# Mutating a nanobody against a Sigma 54 modulation/S30EA-like ribosomal protein

The surface this nanobody covers is helical, with small and hydrophobic side chains flanked by acidic and basic ones. It belongs to a Sigma 54 modulation/S30EA-like ribosomal protein, possibly shown here as a single domain. The structures and binding outcomes below are all predictions, with no measurements behind them.

Target sequence: MPTIEVEVRGEMPPDSAEYARTMVLAVARHARESVLSARVRLTQGRDPKAERSVVARATMDVNGRPARARVAAETTHEAIDLLRNRLDYRLARLEHWRLWPGSMSADPYEQRPGQPKP

Starting nanobody: QVQLVESGGGLVQAGGSLRLSCAASGITFTIYEMAWYRQDPGKQRALVARILGPSMTEYDDSVKGRFTISRDNAKNTVHLQMNSLKPEDTAVYYCNAHRLSTEESYWGQGTQVTVSS

Predicted starting complex, target first:
């Protein structure tokens, strides 16, 4: 089981930290590579009525490679759901590159460093 | 005290539909992965479907395209929509609540589903 740290800044529902931890654990369960650790930060903006006032950020250590995501939403649970979706996407790209011959050094569809494959 | 109460089982003809429901109390529902398991006589319980959040669902291959799991966090309920039922789907179905961070699990008492040919 990976080490998962969740930091909550601001007023949020009391289940927020555990909901985030659970979502990250679920992402890690489906990973083909080992998730060694994750750090999540949930921040409620000063004006809770503002659109997209909740920011969720995460970094997962996937066998020594980072998977990062940052999202914003109106509510904490929505932000965490979006964060999970974004982490799934980042994981899929990492594992796609591992599955291709030579993909760790070069993506056969990548034309510039750091660009998503077409 | 944690309670999981299943309902919606019964007898149905092949090709028919049933909707199983499970009401949970005594837990913080949102942090539990909800699931349906089935048990055939003399066998261990087997996963049918599980759900944690929107689009975080998993199905046994034998039910993909026919069964749909869903949850309502406001009502603390999980459902299994069972369409195109086959006699092979006959079993006792159990609701399960699982907390990934602790591996804590709770089970309902089960509901019988019988599909006649």
């Amino acid at each position: 089981m990976p080490t998962i740290e969740v930091e909550v800044r601001g007023e949020m529902p009391p289940d927020s930290a555990e909901y985030a931890r659970t979502m990250v654990l679920a992402v890690a369960r489906h990973a083909r590579e080992s998730v060694l650790s994750a750090r999540v930060r949930l921040t409620q903006g000063r004006d809770p009525k503002a659109e997209r006032s909740v920011v969720a950020r995460a970094t997962m250590d996937v066998n020594g490679r980072p998977a990062r995501a940052r999202v914003a939403a109106e509510t904490t649970h929505e932000a965490i759901d979006l964060l999970r979706n974004r982490l799934d996407y980042r994981l899929a790209r990492l594992e796609h590159w591992r599955l291709w011959p030579g993909s760790m050094s070069a993506d056969p569809y990548e034309q510039r460093p750091g660009q998503p494959k077409p | 005290q944690v309670q999981l109460v299943e309902s919606g089982g019964g007898l149905v003809q092949a090709g028919g539909s049933l909707r199983l429901s499970c009401a949970a109390s005594g837990i913080t529902f949102t942090i539990y992965e909800m699931a349906w398991y089935r048990q055939d006589p003399g066998k261990q319980r087997a996963l049918v479907a599980r759900i944690l959040g929107p689009s975080m669902t998993e199905y046994d291959d034998s039910v993909k395209g026919r069964f749909t799991i869903s949850r309502d966090n406001a009502k603390n309920t999980v459902h299994l929509q069972m369409n195109s039922l086959k006699p092979e789907d006959t079993a006792v179905y159990y609701c399960n609540a699982h907390r990934l961070s602790t591996e804590e699990s709770y089970w309902g008492q089960g509901t019988q589903v019988t599909v006649s040919s």

Residues are numbered sequentially along each chain, not by an antibody scheme. The site includes target residues from Asp15 to His30, along with His77, Asp81 and Arg84. Each candidate carries one or two nanobody mutations and is compared with the incumbent, the best design so far.

## Pro54His and Leu100Gly

In the nanobody's CDR2, Pro54 rests against target Asp81, and its backbone hydrogen-bonds to Arg84. In CDR3, Leu100 lies on target Leu25 and Ala26. If we introduce Pro54His and Leu100Gly, the prediction is much looser binding, with no reliable pose. Glycine removes a hydrophobic side chain and histidine frees a constrained backbone, so either could be responsible. The starting design remains the incumbent.

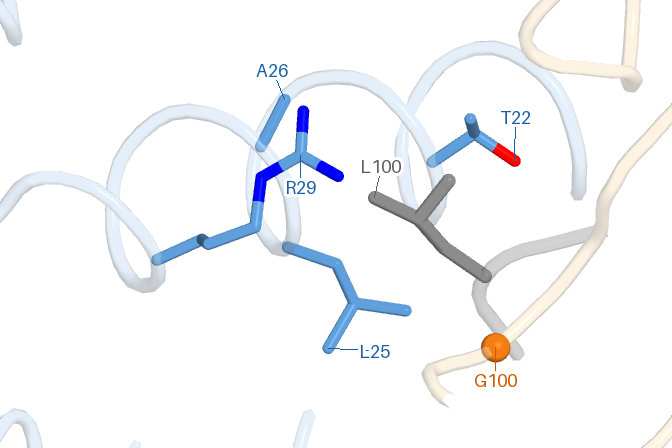
Leu100Gly on the earlier pose, with the old side chain gray, the new residue orange, and target Thr22, Leu25, Ala26 and Arg29 blue. In every panel, a dashed line is a polar contact in that particular model; the discussion ignores those that don't recur across predictions.

## Glu103Arg

Glu103, in CDR3, has no consistent contact with the target. In the Glu103Arg variant, the predicted interaction is greatly weakened and the complex becomes uncertain. Contacts do not explain this, though reversing a charge might disturb the loop. The mutation is dropped.

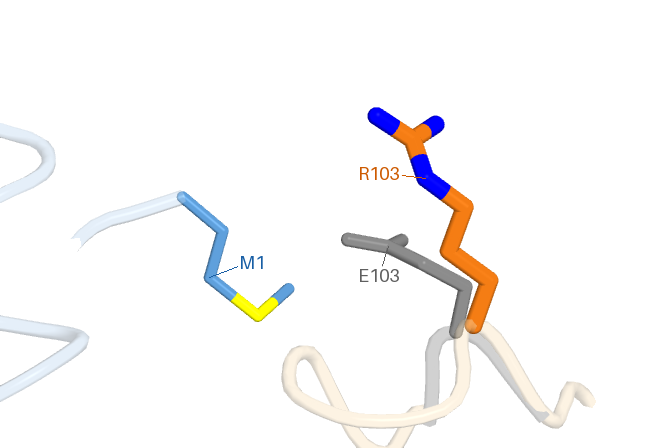
Glu103Arg on the earlier pose, with target Met1.

## Ser55Lys and Leu100Gln

Ser55, in CDR2, hydrogen-bonds to target Arg84, while Leu100 covers Leu25 and Ala26. The predicted call on Ser55Lys with Leu100Gln is that it sharply reduces binding. No dependable pose emerges, and neither is kept. Lysine may repel Arg84, and glutamine brings a polar group to a hydrophobic patch.

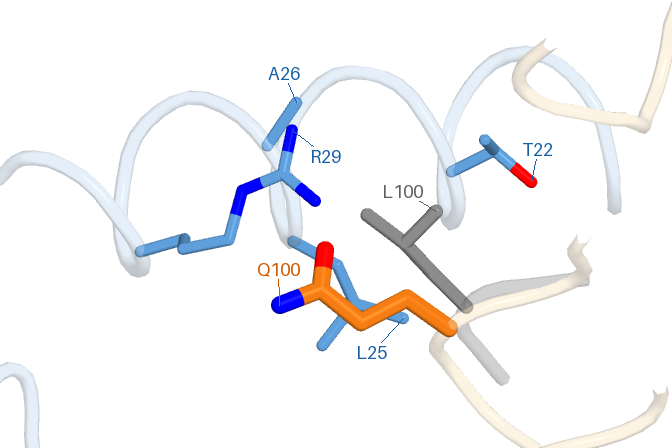
Leu100Gln on the earlier pose, with target Thr22, Leu25, Ala26 and Arg29.

## Leu52Ile and Glu103Gly

Leu52, in CDR2, sits against target Thr22 and Met23, whereas Glu103 has no regular partner. For Leu52Ile with Glu103Gly, predicted binding is lower, and the placement is unreliable. Isoleucine branches closer to the backbone and may fit less well, or glycine may loosen CDR3. The incumbent stays.

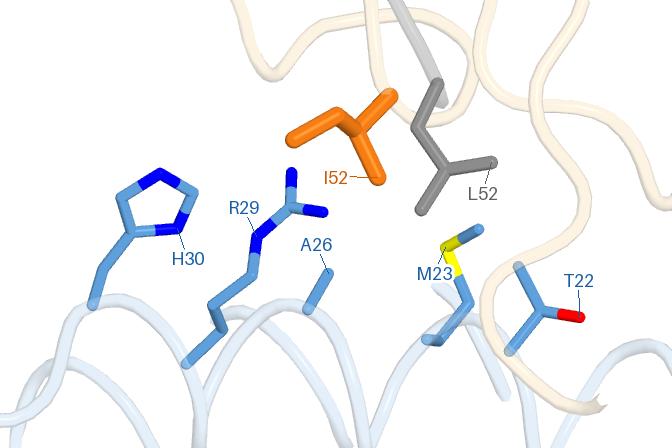
Leu52Ile with target Thr22, Met23, Ala26, Arg29 and His30.

## Pro54Gln

This mutation replaces the proline that meets target Asp81 and bonds to Arg84 through its backbone. The computed binding verdict for Pro54Gln is an improvement. Gln54 only grazes target Tyr19 and Asp81, so its contacts offer little explanation. This candidate becomes the incumbent.

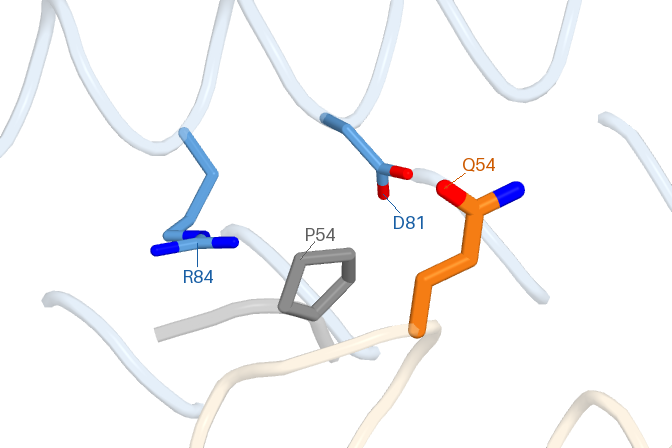
Pro54Gln with target Asp81 and Arg84.

## Leu52Phe and Leu100Gly

The two leucines cover neighboring target patches, Leu52 at Thr22 and Met23, and Leu100 at Leu25 and Ala26. If we introduce Leu52Phe and Leu100Gly, we see far looser predicted binding and no settled pose. The ring may crowd one patch while glycine leaves the other bare. Both are discarded.

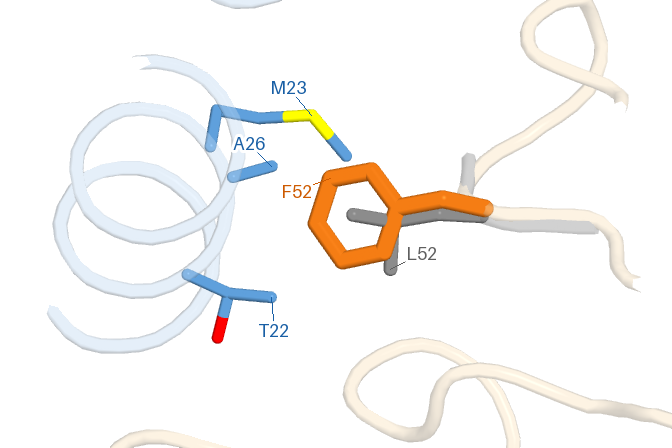
Leu52Phe on the earlier pose, with target Thr22, Met23 and Ala26.

## Arg50Asp

Arg50, in CDR2, lies close to another positive charge, target Arg29. In the Arg50Asp variant, the modelled interaction is much weaker, and the nanobody cannot be placed reliably. Relieving a like-charge pairing sounds helpful, but aspartate is short and could repel the nanobody's own Glu33, which also lies near Arg29. Arg50 stays.

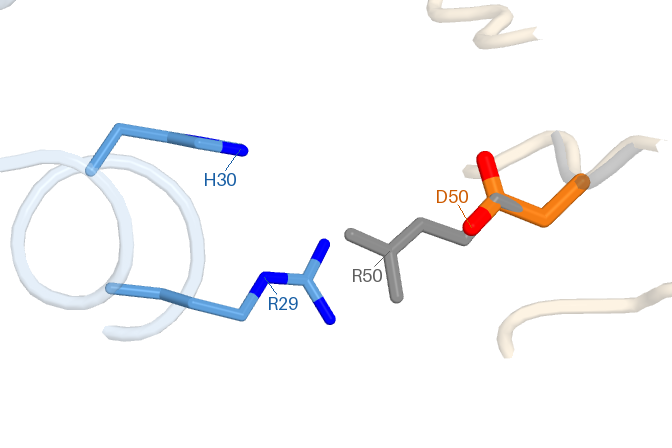
Arg50Asp on the earlier pose, with target Arg29 and His30.

## Leu52Tyr and Leu100Ile

Leu52 touches target Thr22 and Met23, and Leu100 touches Leu25 and Ala26. Leu52Tyr with Leu100Ile is predicted to reduce binding severely, leaving the pose in doubt. Tyrosine adds bulk and isoleucine moves a branch point, and either might spoil a close fit against the helix. The incumbent is unchanged.

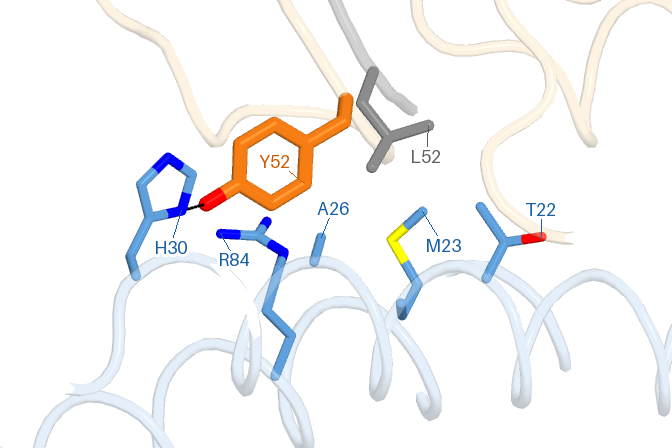
Leu52Tyr with target Thr22, Met23, Ala26, His30 and Arg84.

## Ile31Leu

Ile31, in CDR1, leans on target Glu18. For Ile31Leu, computed binding is lower. Leu31 reaches Asp15 and Tyr19 as well as Glu18, but the nanobody's Arg99 loses its packing against Glu18. A wider footprint at one position may thus come at a neighbor's expense. Ile31 is retained.

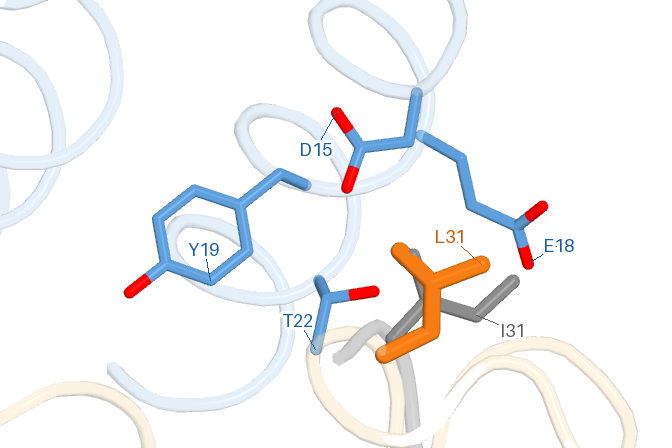
Ile31Leu with target Asp15, Glu18, Tyr19 and Thr22.

## Arg99Glu

Arg99, in CDR3, lies against target Glu18 and forms a salt bridge with it. The predicted verdict for Arg99Glu is much worse binding, without a trustworthy pose. The likely reason is that an attractive pair becomes two facing negative charges. The incumbent keeps its arginine.

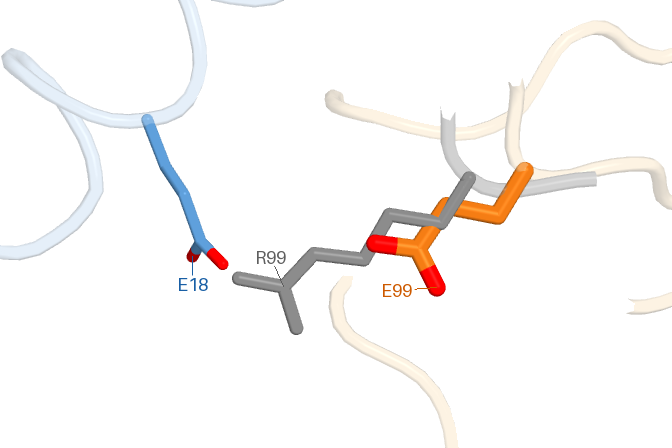
Arg99Glu with target Glu18.

## Arg50Tyr and Leu100Ile

Arg50 neighbors target Arg29, and Leu100 spans Leu25 and Ala26. If we introduce Arg50Tyr and Leu100Ile, the expected result is much looser binding. Tyr50 just brushes Arg29 and His30, while Ile100 keeps Leu25 but loses Ala26. Thinner packing may contribute, as may the loss of arginine. Neither mutation is carried forward.

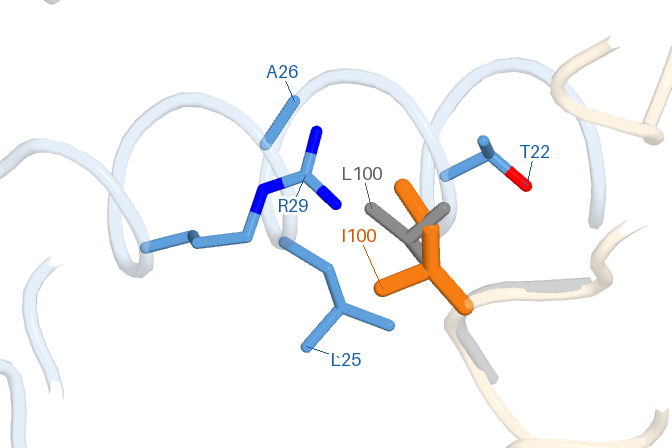
Leu100Ile with target Thr22, Leu25, Ala26 and Arg29.

## Ile31Leu and Glu33Asp

In CDR1, Ile31 contacts target Glu18, and Glu33 forms a salt bridge with Arg29. With Ile31Leu and Glu33Asp, the predicted interaction is greatly weakened and no clear pose remains. Ile31Leu alone costs less, which suggests that Glu33Asp adds to the loss, perhaps because aspartate is too short to reach Arg29 well. The pair is rejected.

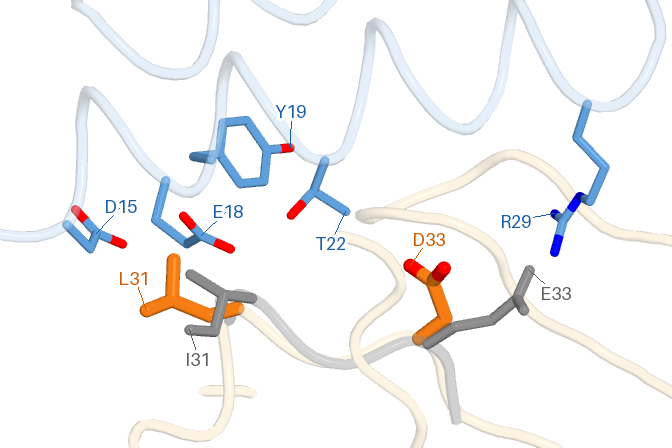
Ile31Leu and Glu33Asp on the earlier pose, with target Asp15, Glu18, Tyr19, Thr22 and Arg29.

## Leu100Trp and Ser101Arg

Leu100 rests on target Leu25 and Ala26. Its neighbor Ser101 hydrogen-bonds to Glu18 and touches Arg21. The predicted call on Leu100Trp with Ser101Arg is a steep reduction in binding, with the pose unresolved. Both side chains are much larger and may not fit, and the new arginine could repel Arg21. The incumbent stands.

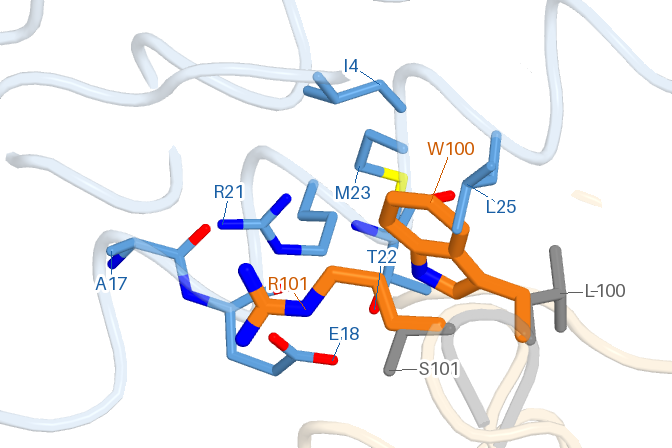
Leu100Trp and Ser101Arg on the earlier pose, with target residues including Glu18, Arg21, Thr22 and Leu25.

## Thr30Arg and Met56Leu

Thr30, in CDR1, hydrogen-bonds to target Asp15. Met56, in CDR2, contacts Ala26 and Arg84. For Thr30Arg with Met56Leu, predicted binding is higher. Arg30 forms a salt bridge with Asp15 and extends along Tyr19 and His77, while Leu56 keeps only Arg84. Arginine's reach and charge plausibly help, but neither mutation is tested alone. Both join Gln54 in the new incumbent.

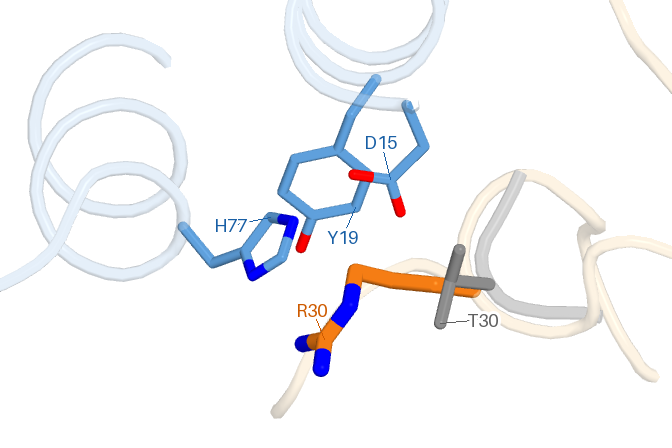
Thr30Arg with target Asp15, Tyr19 and His77.

## Glu103Arg in the Arg30, Gln54, Leu56 background

Glu103 still has no lasting target contact. The computed verdict for Glu103Arg here is far worse binding and an uncertain pose, so it is dropped. The same result in two backgrounds suggests an indirect role for this position, which the contacts do not reveal.

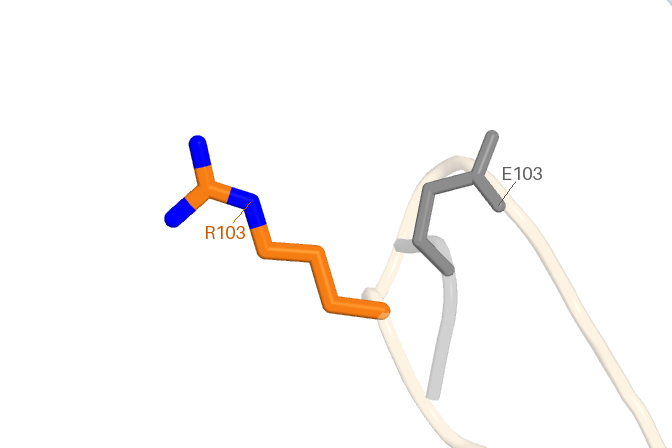
Glu103Arg on the earlier pose, with no target residue close enough to draw.

## Leu52Phe

Leu52 still lies against target Thr22 and Met23. If we introduce Leu52Phe by itself, predicted binding is much looser, with no credible pose. This isolates position 52 and, together with the isoleucine and tyrosine candidates, suggests a space suited to leucine's size and shape. Leu52 stays.

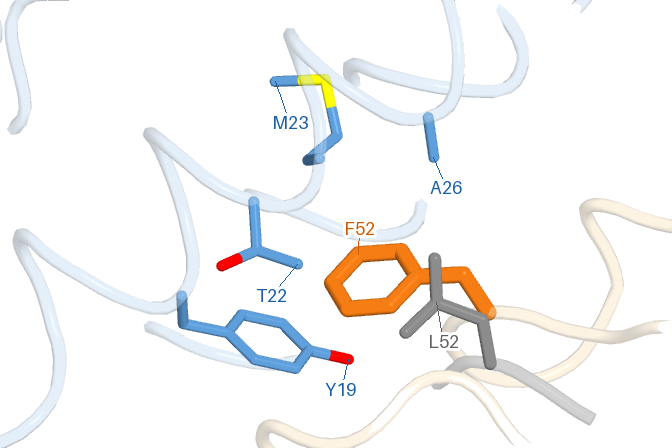
Leu52Phe with target Tyr19, Thr22, Met23 and Ala26.

## Gln54Pro and Ser101Ala

Gln54 makes glancing contact with target Tyr19 and Asp81, and Ser101 hydrogen-bonds to Glu18. In the variant with Gln54Pro and Ser101Ala, the predicted interaction is strengthened. The restored proline meets Asp81, and Ala101 nestles against Glu18. Elsewhere, nanobody Thr28 gains contact with target Asp15, and Leu100 with Thr22. Arg30 loses its salt bridge to Asp15, and Arg99 its packing against Glu18. The nanobody may be settling slightly differently, though neither mutation can be credited alone. This candidate becomes the incumbent.

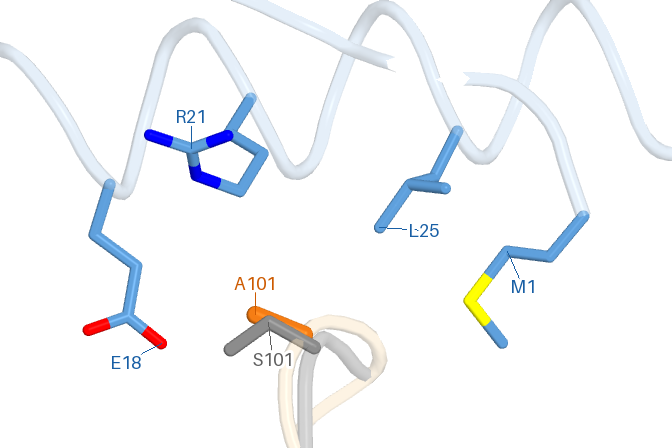
Ser101Ala with target Met1, Glu18, Arg21 and Leu25.

## The resulting design

That last incumbent is the best overall, with a confidently modelled interface and far better predicted binding than the start. It carries Thr30Arg, Met56Leu and Ser101Ala, with position 54 back at proline.

Final nanobody: QVQLVESGGGLVQAGGSLRLSCAASGITFRIYEMAWYRQDPGKQRALVARILGPSLTEYDDSVKGRFTISRDNAKNTVHLQMNSLKPEDTAVYYCNAHRLATEESYWGQGTQVTVSS

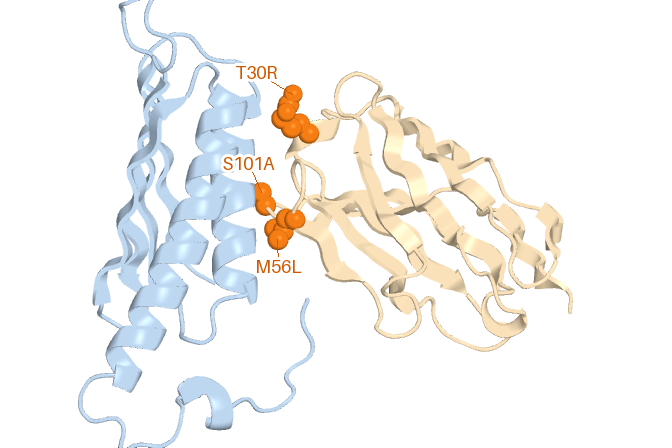
The final complex, with the target pale blue, the nanobody pale orange and the side chains that differ from the start as orange spheres.

## What this target wants from a binder

The predictions favor a hydrophobic center, with nanobody Leu52 on target Thr22 and Met23, and Leu100 on Thr22, Leu25 and Ala26. Every candidate replacing either leucine fares worse, although Leu100 is never changed alone. On either side, they favor long, complementary charges: Arg99 for target Glu18, and Glu33 for target Arg29.

At the edges, the favored design uses Arg30 to lie along target Tyr19 and hydrogen-bond to His77, a role that outlasts its salt bridge to Asp15. Ile31 meets Glu18 and Tyr19, a small Ala101 meets Glu18, and Leu56 meets Arg84. Position 54, near target Asp81, accepts proline or glutamine depending on the background.

The predictions argue against aromatic rings at nanobody position 52, leucine at 31, an acid at 99 and, less directly, a shorter acid at 33. They also favor leaving Arg50 and Glu103 in place, even though one sits beside a like charge and the other has no steady partner on the target.